Q: What is the target?

A: It is tRNA 2-thiouridine synthesizing protein C from Marinagarivorans, or possibly one domain of it.

Q: The target sequence is: MQPCDLLFIFRHSPYGSSLGREGLEAALAAGAFEQNMAILFLDDGVFQLISNQAAEAIQRKSHQKMSAALPLFGIDTLYAASDSLKARNLDADATTLDVQLLSTDEIRTLMNSAKTVLSF

The starting binder, a nanobody, is: QVQLQESGGGLVQAGDSLRLSCAASGRTSSIVAMGWFRQAPGKEREFVAGILVDTGGAHYADFVKGRFTISRDNVKNTVYLQMNSLKPEDTAVYYCAADTLTENSRSPRAKIYWGQGTQVTVSS

Where do they meet?

A: Mainly on a helical surface that includes the target's Lys65, Ala68, Ala69, Leu72 and Phe73, and on neighbouring loops. Numbering is sequential along each chain, not an antibody scheme. Every structure here, and every gain, loss or unchanged result, is a computed estimate rather than a measurement.

Q: Each step edits the best binder so far, the template. What does Glu103 to Arg do in CDR3?

A: Predicted affinity is lower. Glu103 only grazes the target's Lys61, and the variant cannot be placed reliably, so contacts do not explain the drop.

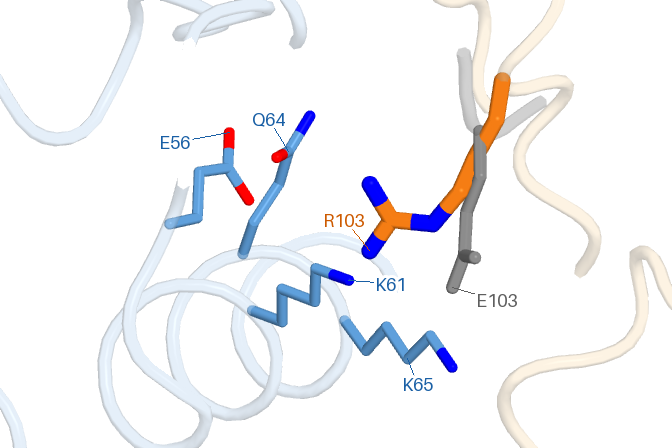
Glu103 to Arg, with the old side chain gray, the new one orange, and target Glu56, Lys61, Gln64 and Lys65 blue. Dashes in these pictures mark polar contacts in a single prediction; the text follows the consensus of the predictions, so the two can differ.

Q: And Asp99 to Ala, also in CDR3?

A: Predicted affinity is higher, and this becomes the template. Alanine gives up a hydrogen bond to the backbone of target Leu72 but still rests against that residue. The binder's Ala33, His59 and Leu101 gain contacts with target Ala69, Ala29 and Lys65, respectively. Burying a charge beside leucine may cost more than the bond repays.

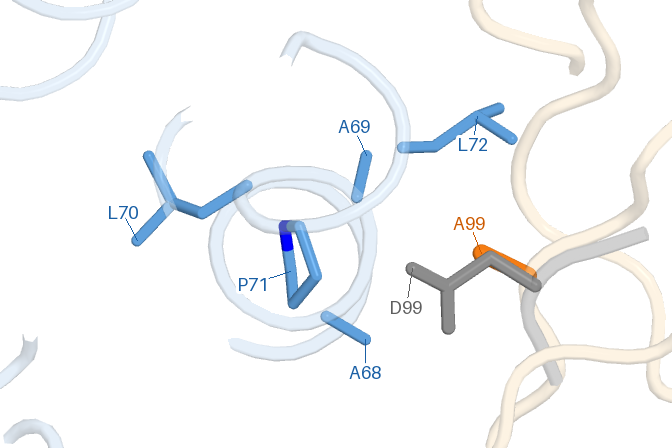
Asp99 to Ala beside target Ala68 through Leu72.

Q: What about Ser107 to Tyr in CDR3?

A: Predicted affinity is about the same, so the template stays. Tyrosine lies against target Ala94, which serine only brushes, but the binder's Ala99 loses contact with target Leu72.

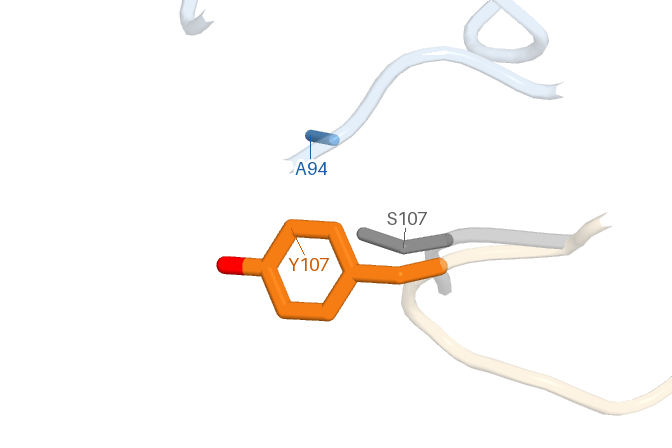
Ser107 to Tyr beside target Ala94.

Q: Suppose Leu52 to Met in CDR2 comes with Glu103 to Asp and Pro108 to Ser in CDR3?

A: The model finds binding about equally likely, and none is kept. Met52 adds target Ala69 to its Phe73 contact, Asp103 still skims target Lys61, and Ser108 trades packing on target Ser51 for a backbone hydrogen bond. The binder's Ala33 and His59 lose their recently gained contacts.

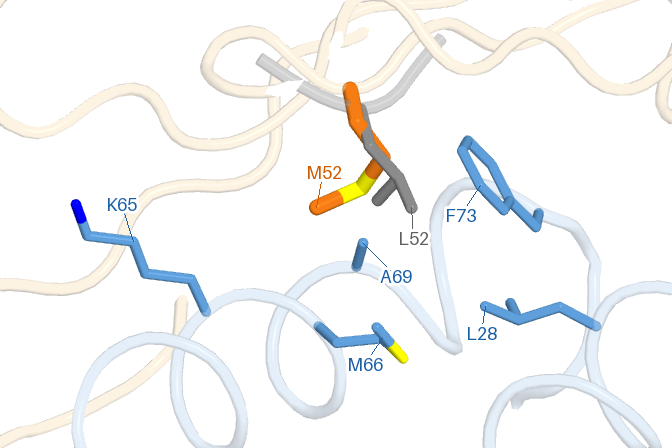
Leu52 to Met near target Ala69 and Phe73.

Q: How does Gly35 to Ile in CDR1 fare?

A: It is far less likely to bind, by the model. Gly35 lies just within reach of target Leu72, and with isoleucine no dependable complex emerges. There may be no room for a side chain.

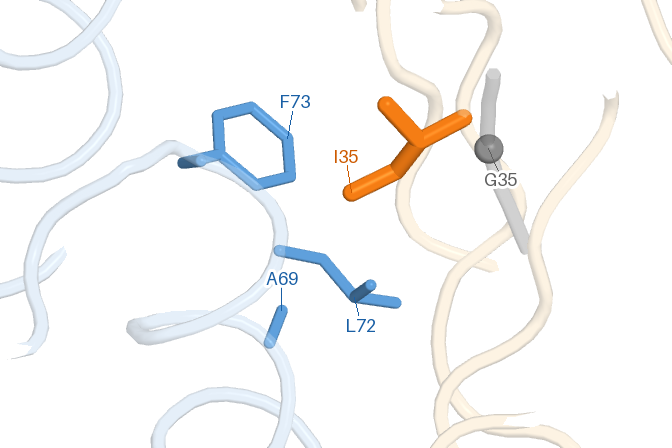
Gly35 to Ile near target Ala69, Leu72 and Phe73.

Q: And Ser107 to Asp?

A: Predicted affinity hardly moves, and serine stays. Aspartate has no lasting target contact, where serine brushes target Ala94. The binder's Pro108 and Arg109 gain contacts along that target loop, while its His59 loses target Ala29.

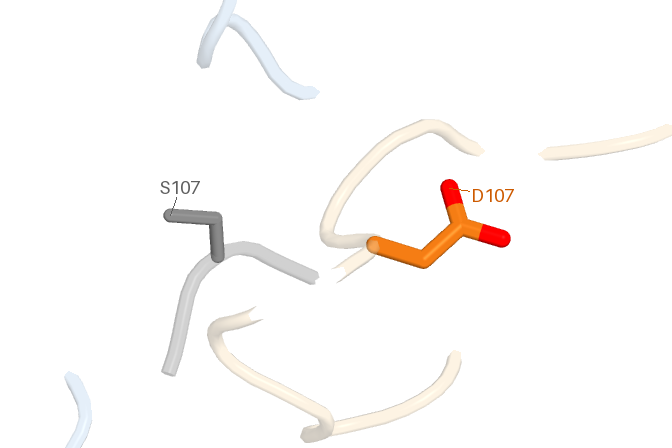
Ser107 to Asp, with the old binder laid onto the new pose.

Q: What follows from His59 to Ser in CDR2?

A: There is no real change in predicted affinity, so histidine remains. Serine keeps target Phe73 but loses Leu28 and Ala29, suggesting that those contacts add little.

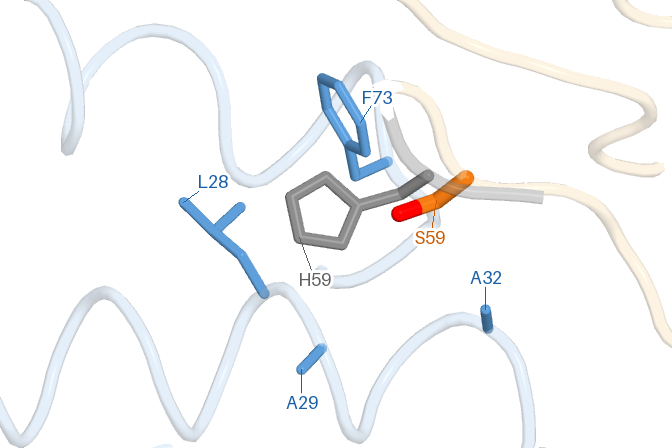
His59 to Ser among target Leu28, Ala29, Ala32 and Phe73.

Q: What about Ile112 to Met in CDR3?

A: This step gives higher predicted affinity and a new template. Isoleucine touches target Pro71, while the longer, flexible methionine also reaches Leu72, probably covering more nonpolar surface. The binder's Val32 picks up target Ala69, and its Ala33 picks up target Leu72.

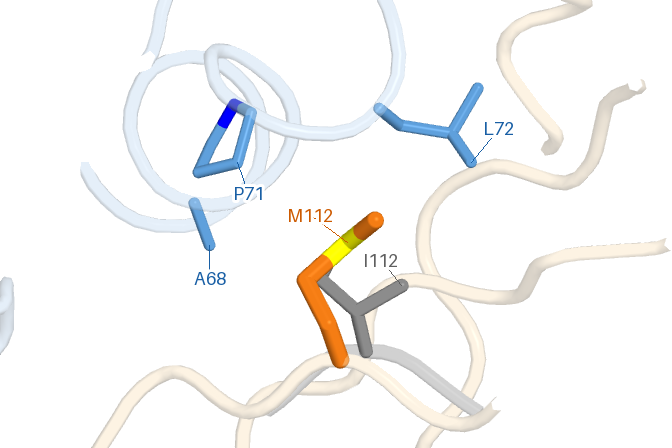
Ile112 to Met beside target Ala68, Pro71 and Leu72.

Q: And Glu103 to Arg, Pro108 to Leu and Arg109 to Lys together in CDR3?

A: The design is more likely to bind, by the model, and all three carry forward. Position 103 exchanges its faint touch on target Lys61 for a salt bridge with Glu56. Leu108 keeps proline's packing on target Ser51, adds a backbone hydrogen bond to it and reaches Glu56. Lys109 replaces a salt bridge to target Asp98 with hydrogen bonds to the backbone of Asp93 and Thr95. The binder's Val32 and His59 shed some packing. No single edit can take the credit, and since Arg103 alone lowers predicted affinity earlier, its effect may depend on its neighbours.

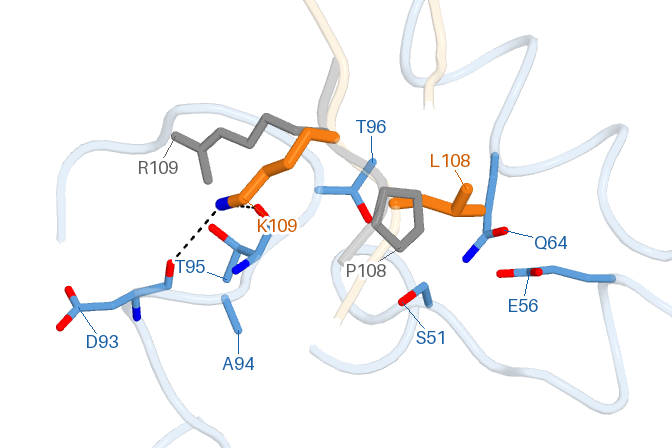
Pro108 to Leu and Arg109 to Lys near target Ser51, Glu56, Asp93 and Thr95.

Q: What does Gly50 to Met do in CDR2?

A: Predicted affinity is far lower. Glycine sits at the fringe of target Leu72 and Phe73, and the variant has no trustworthy pose. Methionine probably crowds them.

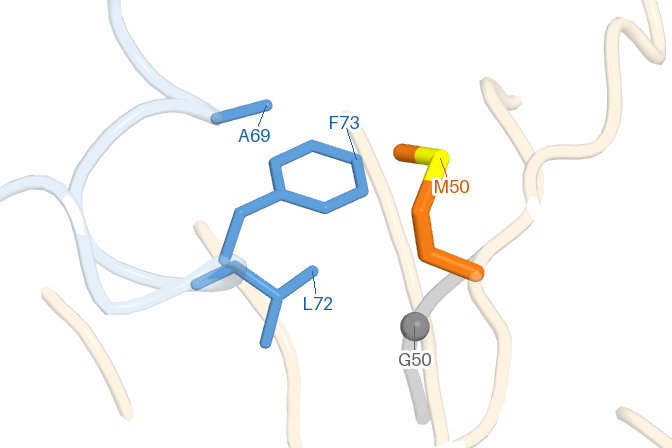
Gly50 to Met near target Ala69, Leu72 and Phe73.

Q: And Leu101 to Ala in CDR3?

A: By the model, binding becomes much less likely. Leucine spans target Gln64, Lys65 and Ala68. Alanine is presumably too short to do so, and the binder's placement becomes uncertain.

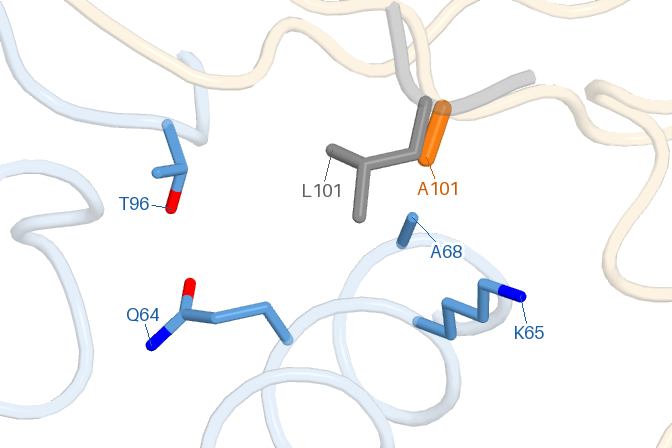
Leu101 to Ala beside target Gln64, Lys65 and Ala68.

Q: What if Val32 to His in CDR1 accompanies Gly50 to Val and Arg103 to Ser?

A: Predicted affinity is much lower, with no reliable complex. In the template, Val32 lies against target Lys65 and Ala68, Gly50 borders target Leu72 and Phe73, and Arg103 pairs with target Glu56. Crowding at position 50 would fit the methionine result, but the effects cannot be separated.

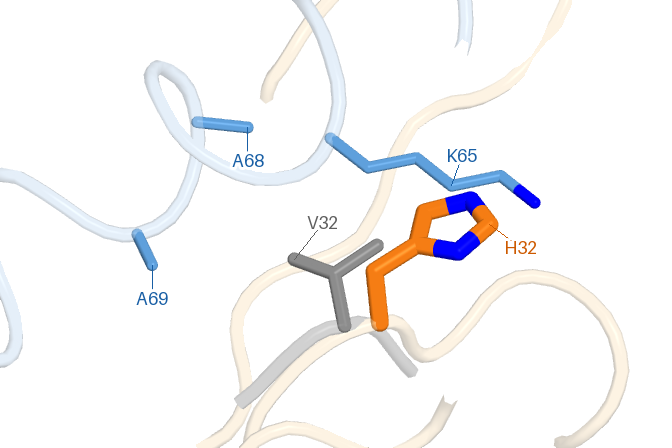
Val32 to His beside target Lys65, Ala68 and Ala69.

Q: How about Gly35 to Glu?

A: The model rates it far less likely to bind and cannot settle its position. Both a charged and a nonpolar replacement fare badly, pointing to limited space beside target Leu72.

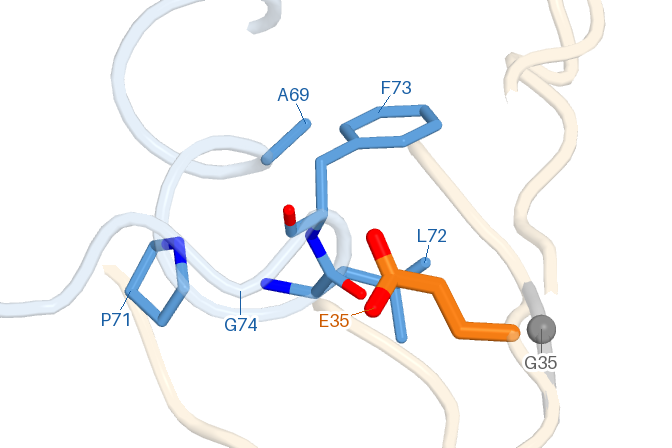
Gly35 to Glu, laid onto the earlier pose, near target Leu72 and Phe73.

Q: And Leu52 to Asn?

A: Much lower predicted affinity follows. Leucine leans on target Phe73, whereas the variant finds no convincing fit. A small polar amide probably suits that greasy patch poorly.

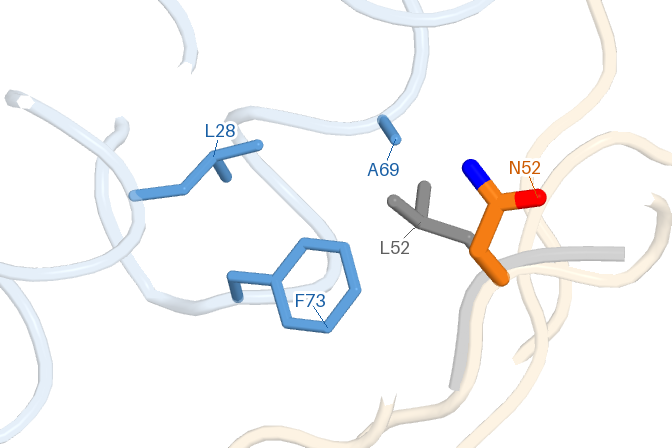
Leu52 to Asn, laid onto the earlier pose, near target Leu28, Ala69 and Phe73.

Q: What about Ala33 to Phe in CDR1?

A: Binding is far less likely, by the model. Alanine nestles among target Ala69, Leu72 and Phe73, where a ring probably cannot fit, though there is no dependable pose to confirm this.

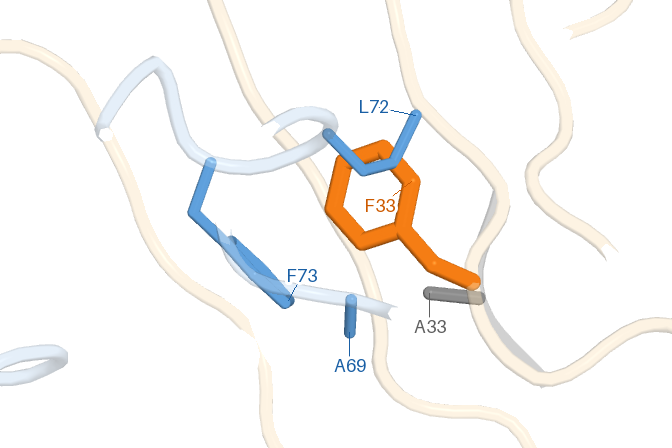
Ala33 to Phe, laid onto the earlier pose, near target Ala69, Leu72 and Phe73.

Q: And Leu52 to Phe?

A: Predicted affinity is higher, and the edit joins the template. The ring keeps target Phe73 and adds Leu28, Met66 and Ala69, although the binder's Val32 loses target Ala68. It seems to fill this hydrophobic hollow better than leucine or methionine.

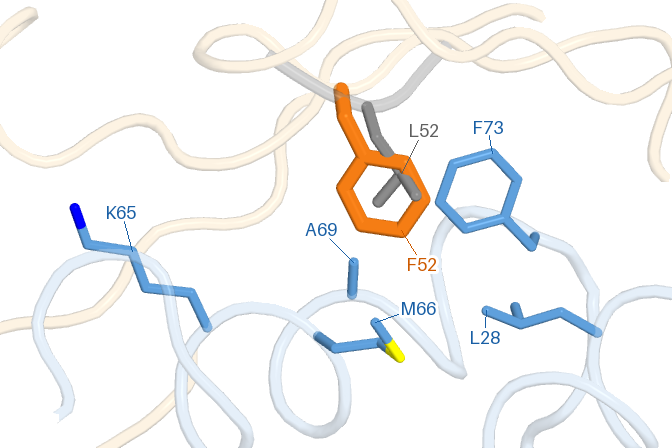
Leu52 to Phe among target Leu28, Met66, Ala69 and Phe73.

Q: What comes of Phe52 to Glu, with Ala110 to Thr and Met112 to Tyr in CDR3?

A: Together they give lower predicted affinity. Glu52 retains only target Phe73. Thr110 and Tyr112 keep the old contacts and add hydrogen bonds to the backbone of target Thr96 and Ala68, respectively, while packing shifts elsewhere. Swapping the ring for a charge may outweigh those bonds, but this step does not isolate it.

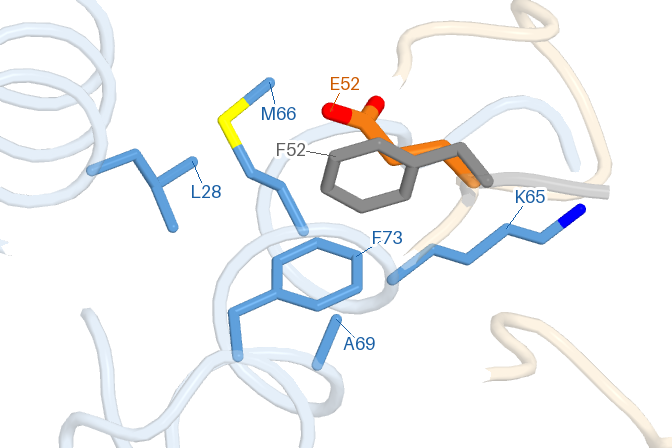
Phe52 to Glu among target Leu28, Met66, Ala69 and Phe73.

Q: And Ala33 to Ile?

A: Predicted affinity is far lower. Alanine fits against target Leu72 and Phe73, while the branched replacement leaves the complex unresolved, again suggesting too much bulk.

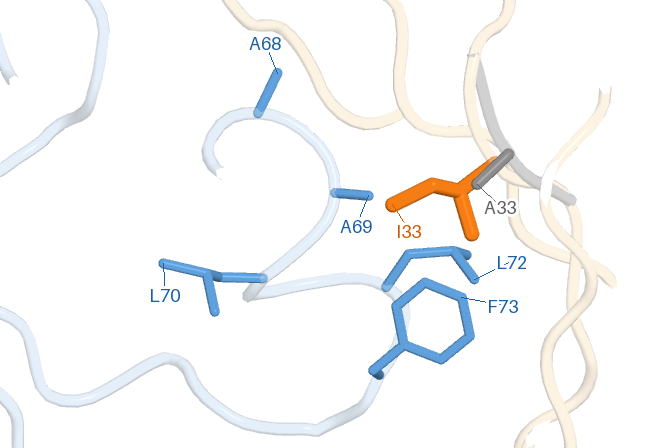
Ala33 to Ile, laid onto the earlier pose, near target Ala69, Leu72 and Phe73.

Q: Which design is best overall?

A: The template carrying Leu52 to Phe, Asp99 to Ala, Glu103 to Arg, Pro108 to Leu, Arg109 to Lys and Ile112 to Met. Its predicted affinity is far higher than the starting design's, and its interface is modelled with confidence.

Its sequence is: QVQLQESGGGLVQAGDSLRLSCAASGRTSSIVAMGWFRQAPGKEREFVAGIFVDTGGAHYADFVKGRFTISRDNVKNTVYLQMNSLKPEDTAVYYCAAATLTRNSRSLKAKMYWGQGTQVTVSS

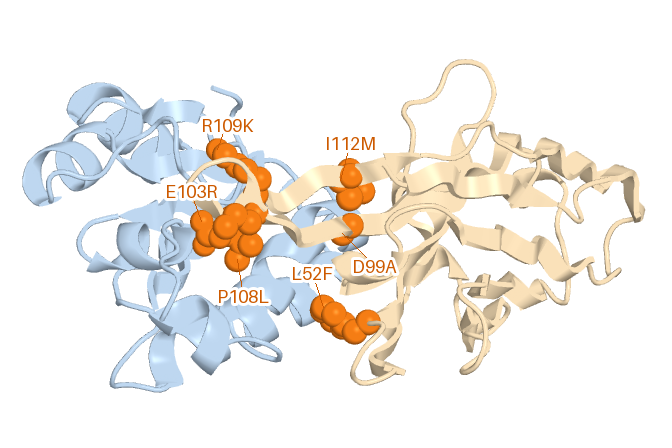
The final complex, with the target pale blue, the binder pale orange and the changed side chains as orange spheres.

Q: What does this target want from a binder?

A: The predictions favor close nonpolar cover of the target's Ala69, Pro71, Leu72 and Phe73. On the binder, that means an aromatic ring at 52, a small uncharged residue at 99 and a flexible hydrophobic one at 112, alongside framework Phe37 and Phe47. Leucine at 101 covers the adjoining helical surface.

Around this core, the binder's Asp54 and Arg103 pair with target Lys65 and Glu56, and its residues 108 to 110 hydrogen-bond to target loops, though the edits at 103, 108 and 109 are supported only as a group. Binder positions 59 and 107 tolerate the replacements tried. The predictions argue against adding bulk at the binder's Ala33, Gly35 or Gly50, shortening Leu101, or making position 52 polar.